# Side-chain edits in a minibinder against a MaoC family dehydratase

The target is a MaoC family dehydratase from Haloarculaceae.

Target sequence: MESTGLDDNRINVGDRVTFSKTVSERDVKRFATASGDTNRLHLDEEYASQTRFGRRIVHGTLVCGLISAALARLPGVTIYLSQDLSFLKPAEVDDRLTAVCEVATDLGRNKYQLTTDVLDEDGDRLIEGQAAVLIDETPESGRVMVETLADS

Starting binder sequence: GEVTINVTPKEAEIIEKMLQLISIENGGEPISYMIKAGKGKPVGPLEKLDPNEKVEVIMPKALYKLLKKEIKEKGITSLEDVKKAVKKAKKKQ

Predicted complex (target, then binder):
């Protein structure tokens, strides 16, 4: 079996990738349209105010999307294989959230297991979990980019 | 392209807070980066790392340019400087 073109030290146990953003009302509306999850709990402040949450909350699955964005920072082509997670605390619309993923296990054959947390600005954990990914070799994007810049 | 910078754990803490500040000041724009503490070494809490061992922080080139500009413009020399700037920026939201 031929070794990939990736250097063995490009992804190591202990490496951490992070993705942060504010999850805005616009993001929530766009996600509701894209996913089909138009539950009024996420979209209608008056309706949500009458629920146990008291405020609109972000779709749990939209919050999970930040994990995917963090994993994409790993060098190579990240292929998301599996995800186990628990929802610990809801996110409110306009909260700034941070996904923190740390490589816990090298599974071999370019597969890795990571811890996957999502935190709010206060450091409270909204999601805890673990993911497995496969990392494929990056296409020749660097060479194409150089040729494109030269044509400018 | 991406930039790799080798910094102390304390400097990495400052960088993380500065990236938060940049995001706040730009309408909550997304921030993404990677930290490596060495083969087989978990990053974990930065304050627990050996202060004399460097870590690698990897980020997009455009983000690095903004980081350098913001550090210079704000006169950041310590973690406390950036924590104060973040608090101020949050109040203006």
């Amino acid at each position: 079996m031929e070794s990939t073109g990736l250097d063995d030290n490009r992804i190591n146990v202990g490496d951490r990738v992070t993705f942060s953003k504010t999850v805005s009302e616009r993001d929530v509306k766009r996600f509701a349209t894209a996913s089909g999850d138009t539950n009024r709990l996420h979209l209608d402040e008056e309706y949500a105010s009458q629920t146990r949450f008291g405020r609109r909350i972000v779709h749990g699955t939209l919050v999970c999307g930040l994990i995917s964005a963090a994993l994409a920072r790993l060098p190579g082509v990240t292929i998301y294989l599996s995800q186990d997670l628990s929802f610990l605390k809801p996110a409110e619309v306009d909260d700034r959230l941070t996904a923190v993923c740390e490589v816990a296990t090298d599974l071999g054959r370019n597969k890795y297991q990571l811890t996957t947390d999502v935190l709010d600005e206060d450091g409270d954990r909204l999601i805890e979990g673990q993911a497995a990914v496969l990392i494929d070799e990056t296409p020749e994007s660097g060479r194409v980019m150089v040729e494109t810049l030269a044509d400018s | 392209g991406e930039v790799t910078i080798n910094v102390t754990p304390k400097e990495a803490e400052i960088i993380e807070k500065m990236l938060q500040l940049i995001s706040i000041e730009n309408g909550g724009e997304p921030i993404s980066y990677m930290i490596k503490a060495g083969k087989g070494k978990p990053v974990g809490p930065l304050e627990k790392l050996d202060p004399n061992e460097k870590v690698e922080v990897i980020m997009p080139k455009a983000l690095y340019k903004l980081l350098k500009k913001e550090i210079k413009e704000k006169g950041i020399t310590s973690l406390e400087d950036v924590k104060k700037a973040v608090k101020k920026a949050k109040k203006k939201q």

All structures and binding outcomes described here are computational estimates, and none has been measured.

## 1. Glu2→Lys + Gln20→Leu + Ile31→Val + Ala37→Ser

This variant is predicted to bind better than the starting design. In the binder's second strand, Val31 keeps the backbone hydrogen bond to target Ser20 and adds a nonpolar contact with target Leu149. Lys2 gives up the salt bridge that glutamate makes with target Arg73, while Leu20 and Ser37 only graze the target, and some contacts from the binder's loop are lost. The new packing may outweigh these losses, but no edit can be credited alone. The variant becomes the parent sequence, on which further edits are made.

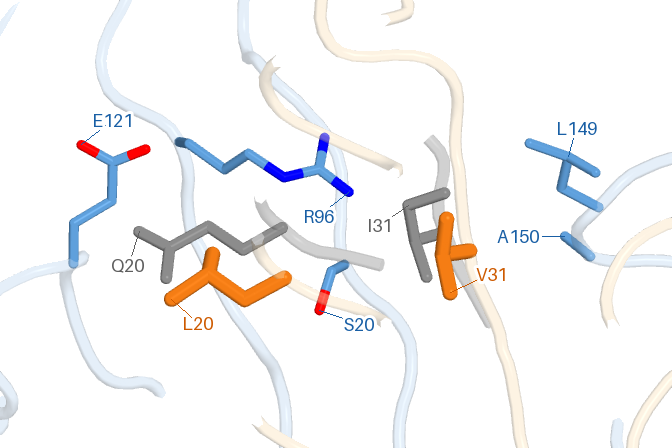
Ile31→Val and Gln20→Leu near target Ser20, Arg96, Glu121 and Leu149, with old side chains in gray, new ones in orange and target residues in blue. The close-ups each come from a single predicted structure, whose polar contacts are dashed; a bond that most other predictions lack is treated as absent in the text.

## 2. Leu20→Phe

Predicted binding is about the same with Leu20→Phe. From the binder's first helix, leucine only brushes target Arg96 and Glu121, whereas the larger ring rests against Glu121. A nonpolar ring probably gains little from lying beside a charged side chain. The parent sequence keeps Leu20.

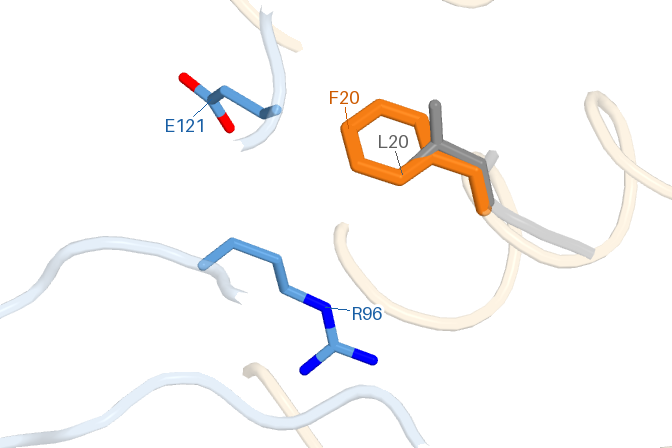
Leu20→Phe beside target Arg96 and Glu121.

## 3. Ser23→Pro

The Ser23→Pro variant is expected to be a weaker binder. Ser23, in the first helix, hydrogen-bonds to target Arg96, while proline can only lean against it. The binder also shifts, losing the salt bridge from its Glu16 to target Arg16 and the backbone bond from its Gly28 to target Thr22. Proline lacks both a hydroxyl and a backbone NH, so it may disturb the helix as well as remove a polar contact. Ser23 stays.

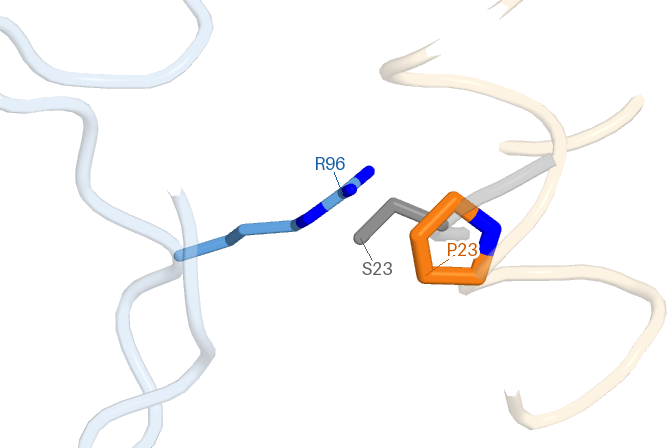
Ser23→Pro next to target Arg96.

## 4. Lys90→Tyr

With Lys90→Tyr, the design is predicted to bind far worse. Lys90, in the third helix, lies against target Glu121 and forms a salt bridge with target Asp122. Tyrosine still touches Glu121 but has no positive charge to offer this acidic loop, which is the likeliest cause of the drop. The edit is discarded.

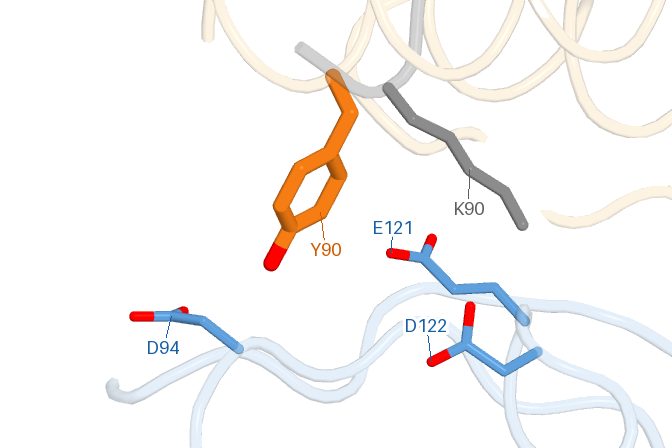
Lys90→Tyr with target Asp94, Glu121 and Asp122.

## 5. Met18→Ala + Gly38→Pro + Lys41→Arg + Glu47→Leu

Together these edits give a variant that is predicted to bind worse. Binder positions 18 and 47 have no lasting contact with the target before or after. Pro38 loses glycine's faint contact with target Asn12 and Asp15, and Arg41, like lysine, only skims target Val13 and Gly14. These contacts do not explain the result, and the parent sequence is unchanged.

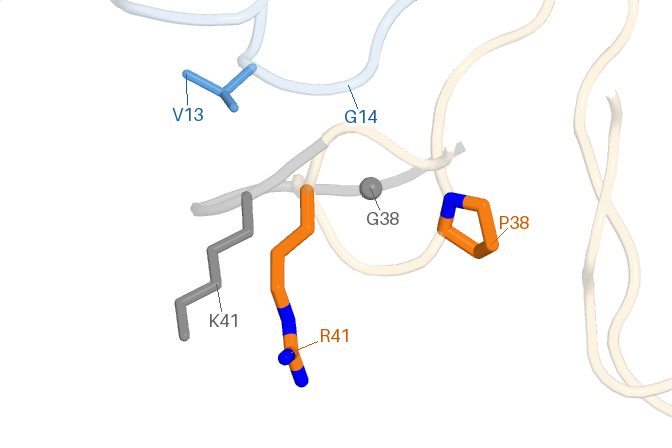
Lys41→Arg and Gly38→Pro, shown with target Val13 and Gly14.

## 6. Tyr33→Asn + Lys36→Asn + Leu66→Ile + Lys90→Arg

A far weaker binder is expected from this combination, which cannot be placed reliably on the target. In the parent sequence, Tyr33 lies on target Thr18, Lys36 forms a salt bridge with target Asp15, Leu66 meets target Leu149, and Lys90 pairs with target Asp122. The asparagines remove an aromatic surface and a positive charge from the second strand. Either loss could matter, but their effects cannot be separated from those of the other edits. None is kept.

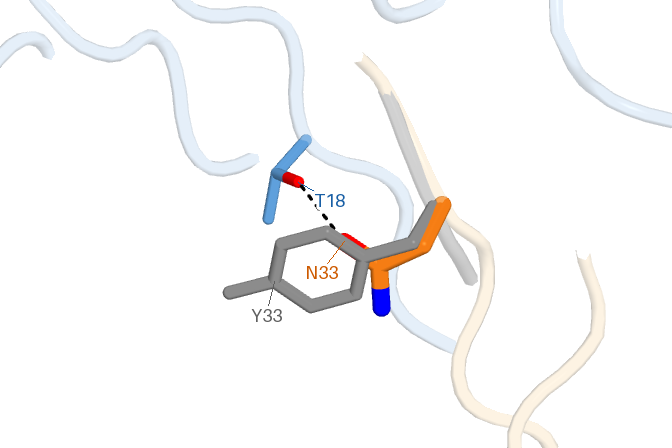
Tyr33→Asn with target Thr18.

## 7. Leu63→Met

The design carrying Leu63→Met is predicted to bind worse. Both side chains reach from the second helix to target Leu149, so the contact changes lie elsewhere. Binder Glu16 loses its salt bridge to target Arg16 and binder Lys90 its packing against target Glu121, although binder Lys2 and Val43 gain contacts. Branched leucine may seat the helix better than flexible methionine does. Leu63 is retained.

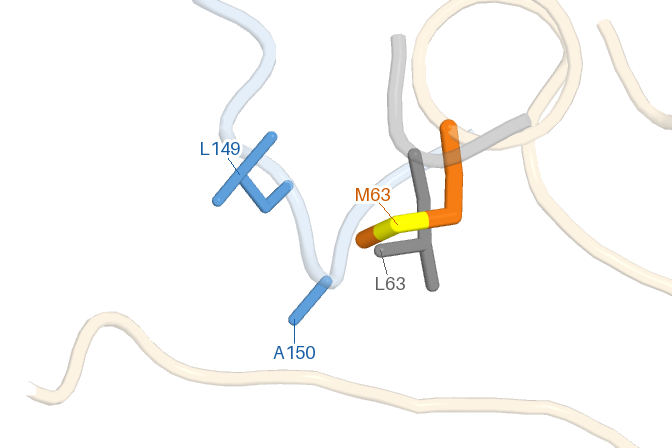
Leu63→Met beside target Leu149 and Ala150.

## 8. Met34→Val

Met34→Val is expected to make a much weaker binder. Methionine extends from the second strand across target Asp15, Val17 and Pro75, while valine reaches only Val17. Valine generally suits a strand, but this site appears to need a longer side chain, and contacts gained elsewhere do not compensate. The parent sequence keeps Met34.

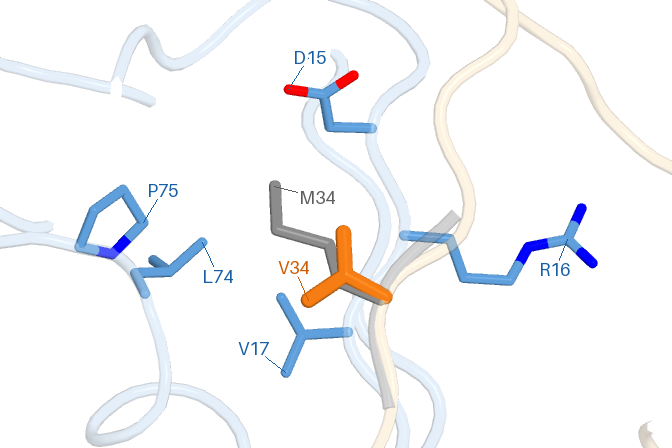
Met34→Val among target Asp15, Val17, Leu74 and Pro75.

## 9. Ser37→Ala + Pro42→Thr + Ile58→Tyr + Lys90→Arg

This variant is predicted to bind far worse, although it gains contacts. The Ala37 backbone bonds to target Asp15, Thr42 rests on target Gly14, and Tyr58 hydrogen-bonds to target Asp7 and Asn9. Arg90, however, bonds to the backbone of target Glu121 and no longer bridges to Asp122. Losing that salt bridge would fit variant 4, though the cause is not isolated here. All four edits are dropped.

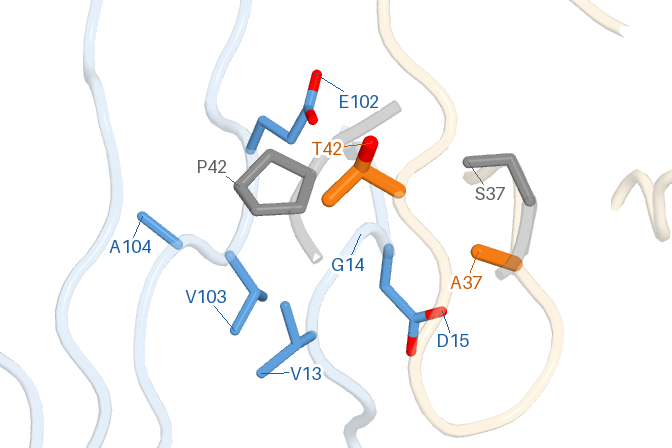
Pro42→Thr and Ser37→Ala near target Val13, Gly14, Asp15 and Glu102.

## 10. Lys2→Leu + Glu16→Asp + Leu20→Tyr + Gly40→Asn

The prediction for this set is weaker binding. Tyr20 lies against target Arg96 and hydrogen-bonds to target Glu121, and Asn40 bonds to the backbone of target Val13. Against these gains, Leu2 makes no stable contact, and Asp16 loses the salt bridge to target Arg16. Aspartate keeps the charge of glutamate but is a carbon shorter, so lack of reach may contribute. The parent sequence stands.

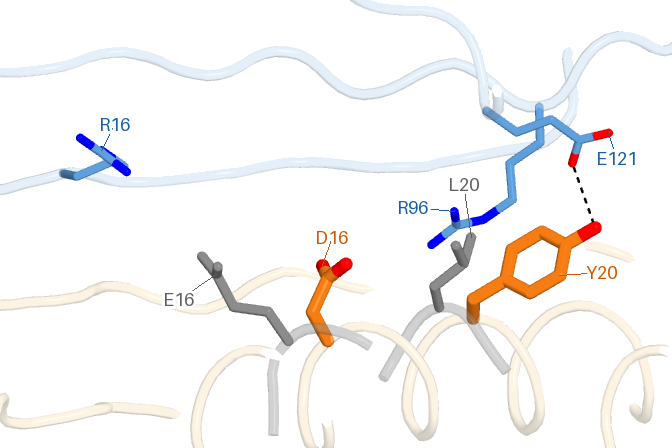
Leu20→Tyr and Glu16→Asp with target Arg16, Arg96 and Glu121.

## 11. Pro30→Val + Tyr33→Phe + Ile35→Glu + Lys90→Pro

These edits are expected to yield a far weaker binder, and no dependable bound arrangement emerges. In the parent sequence, Pro30 sits against target Phe19 and Lys21, while the backbones of Tyr33 and Ile35 pair with target Thr18 and Arg16. Glutamate favors a strand less than isoleucine does, and Pro90 both removes a charge and may distort its helix. Any of these changes could contribute, and none is carried forward.

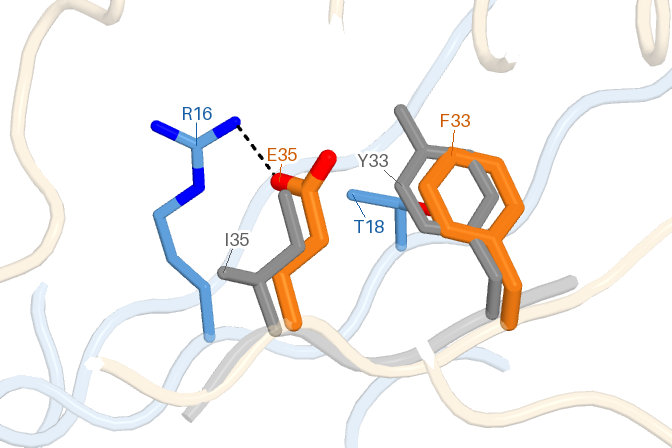
Tyr33→Phe and Ile35→Glu with target Arg16 and Thr18.

## 12. Val31→Ala + Ile35→Leu + Lys41→Arg + Leu46→Ala

The variant is predicted to bind much worse, and its position on the target is uncertain. Val31 and Ile35 of the parent sequence make backbone bonds to target Ser20 and Arg16, whereas Lys41 and Leu46 are peripheral. Alanine and leucine could form the same bonds, but they lack the β-branching that favors an extended backbone. A less stable strand is therefore one possible explanation. The edits are set aside.

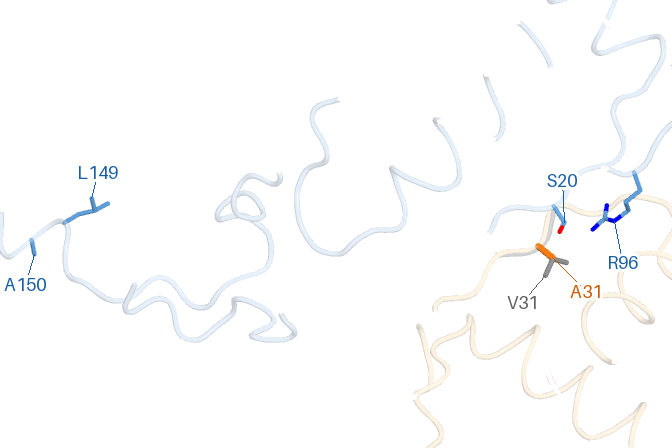
Val31→Ala with target Ser20, Arg96, Leu149 and Ala150.

## 13. Ser32→Gln

On its own, Ser32→Gln gives a design predicted to bind far worse. Ser32, in the second strand, hydrogen-bonds to the backbone of target Thr18, fits against target Phe19 and Ala150, and pairs its own backbone with target Leu149. With glutamine, the complex cannot be modelled with confidence. The longer side chain probably has no room between the target's strand and its C-terminal tail. Ser32 remains.

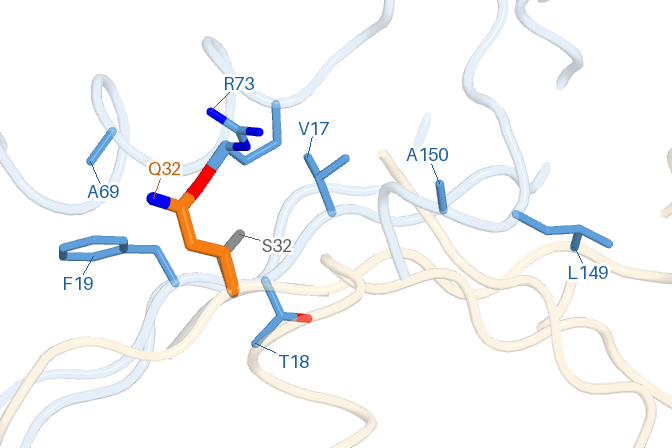
Ser32→Gln with target Thr18, Phe19, Arg73, Leu149 and Ala150.

## 14. Lys41→Glu

Lys41→Glu leaves predicted binding essentially unchanged. In this binder loop, lysine lightly touches target Val13 and Gly14, while glutamate makes a backbone-to-backbone bond with Val13. That bond needs no particular side chain, which suggests that charge matters little here. The parent sequence keeps Lys41.

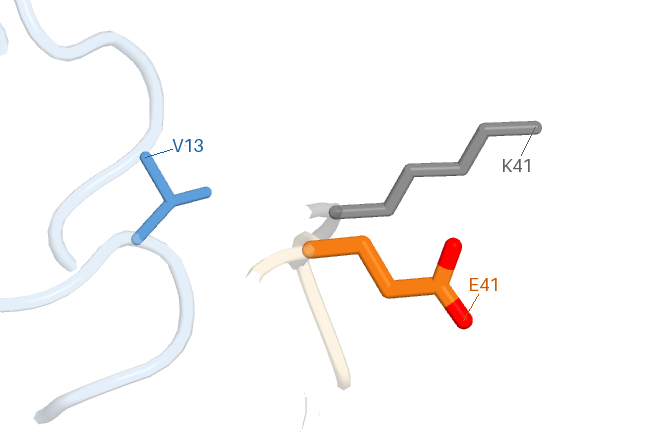
Lys41→Glu beside target Val13.

## 15. Tyr33→Trp

The Tyr33→Trp variant is expected to be a stronger binder. Both residues pair their backbone with target Thr18 and pack against it. Elsewhere, binder Gly44 gains a bond to target Glu102, and binder Lys90 loses its packing on target Glu121. The broader indole ring may cover Thr18 more fully, although the contacts alone do not establish this. Trp33 enters the parent sequence.

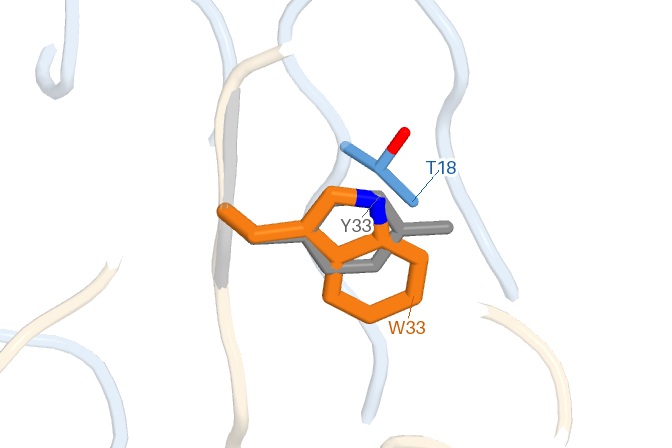
Tyr33→Trp beside target Thr18.

## 16. Val43→Ile

With Val43→Ile, the design is predicted to bind about as well as before. This loop residue keeps its backbone bond to target Glu102, and the larger side chain now reaches target Arg16. Binder Gly44 loses its bond to Glu102, while binder Lys90 regains its packing on target Glu121. The changes seem to be minor or to cancel, and the edit is not adopted.

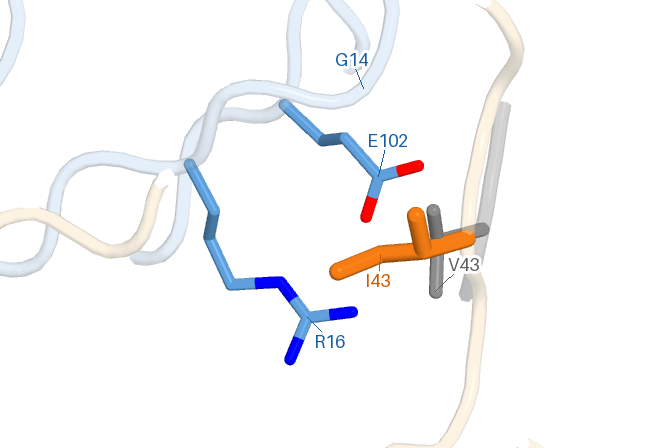
Val43→Ile near target Gly14, Arg16 and Glu102.

## 17. Gly1→Lys + Met34→Asn + Lys36→Glu + Lys41→Met

This combination is predicted to bind far worse, with no reliable placement on the target. In the parent sequence, Met34 lies against target Asp15 and Pro75, and Lys36 bonds to the backbone of target Arg10 and bridges to Asp15. Gly1 and Lys41 contact the target through their backbones. Glu36 would set a negative charge beside Asp15, and Asn34 shortens a side chain whose length seems important in variant 8. Both are plausible causes, but neither is tested alone. The variant is discarded.

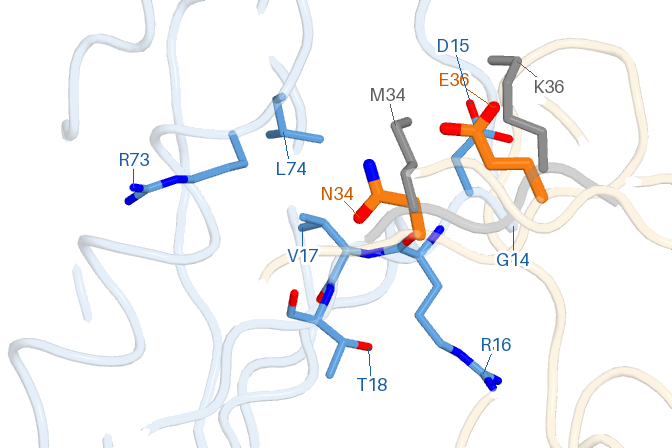
Met34→Asn and Lys36→Glu, laid onto the pose of the parent sequence, near target Asp15, Val17, Arg73 and Leu74.

## 18. Val43→Leu

A stronger binder is expected from Val43→Leu. Leucine keeps the backbone bond to target Glu102 and packs against both Gly14 and Arg16 of the target, though binder Pro42 and Gly44 lose contacts with target Val13 and Glu102, respectively. Isoleucine also reaches Arg16, without a predicted gain, so the benefit may come from leucine's shape, which branches farther from the backbone and covers Gly14 too. The edit is kept.

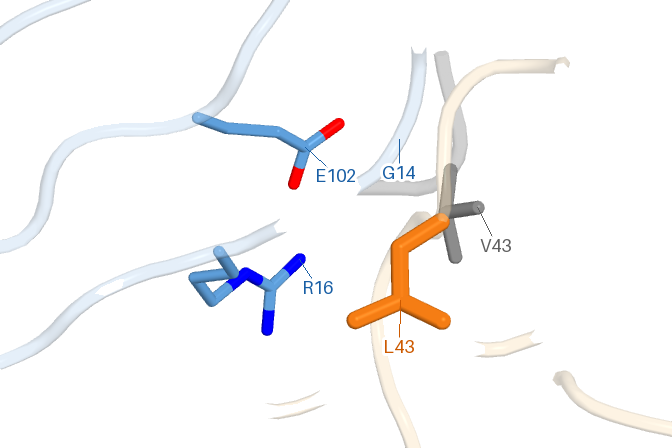
Val43→Leu near target Gly14, Arg16 and Glu102.

## The final design and what the target favors

The best design is variant 18, which carries Glu2→Lys + Gln20→Leu + Ile31→Val + Tyr33→Trp + Ala37→Ser + Val43→Leu. It is predicted to bind far better than the starting design, and its interface is modelled with confidence.

Final binder sequence: GKVTINVTPKEAEIIEKMLLLISIENGGEPVSWMIKSGKGKPLGPLEKLDPNEKVEVIMPKALYKLLKKEIKEKGITSLEDVKKAVKKAKKKQ

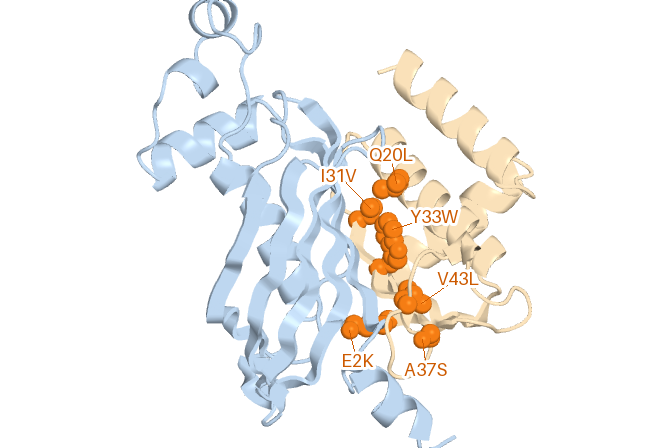
The final complex, with the target in pale blue, the binder in pale orange and side chains that differ from the start as orange spheres.

The predictions favor a binder whose second strand pairs through its backbone with target Arg16, Thr18 and Ser20. Along that binder strand, single edits support a small serine at 32, a large aromatic ring at 33 and a long nonpolar methionine at 34. Combined edits suggest, less firmly, β-branched residues at 31 and 35 and a lysine at 36 facing target Asp15.

Around the strand, the predictions favor binder Ser23 bonding to target Arg96, Leu43 over target Gly14 and Arg16, Leu63 against target Leu149, and Lys90 forming a salt bridge to the target's acidic Glu121–Asp122 loop. Binder positions 20 and 41 appear more tolerant. The changes to avoid are added bulk at 32, a shorter side chain at 34, proline at 23, methionine at 63 and loss of the salt bridge at 90. New contacts elsewhere should not be expected to make up for them.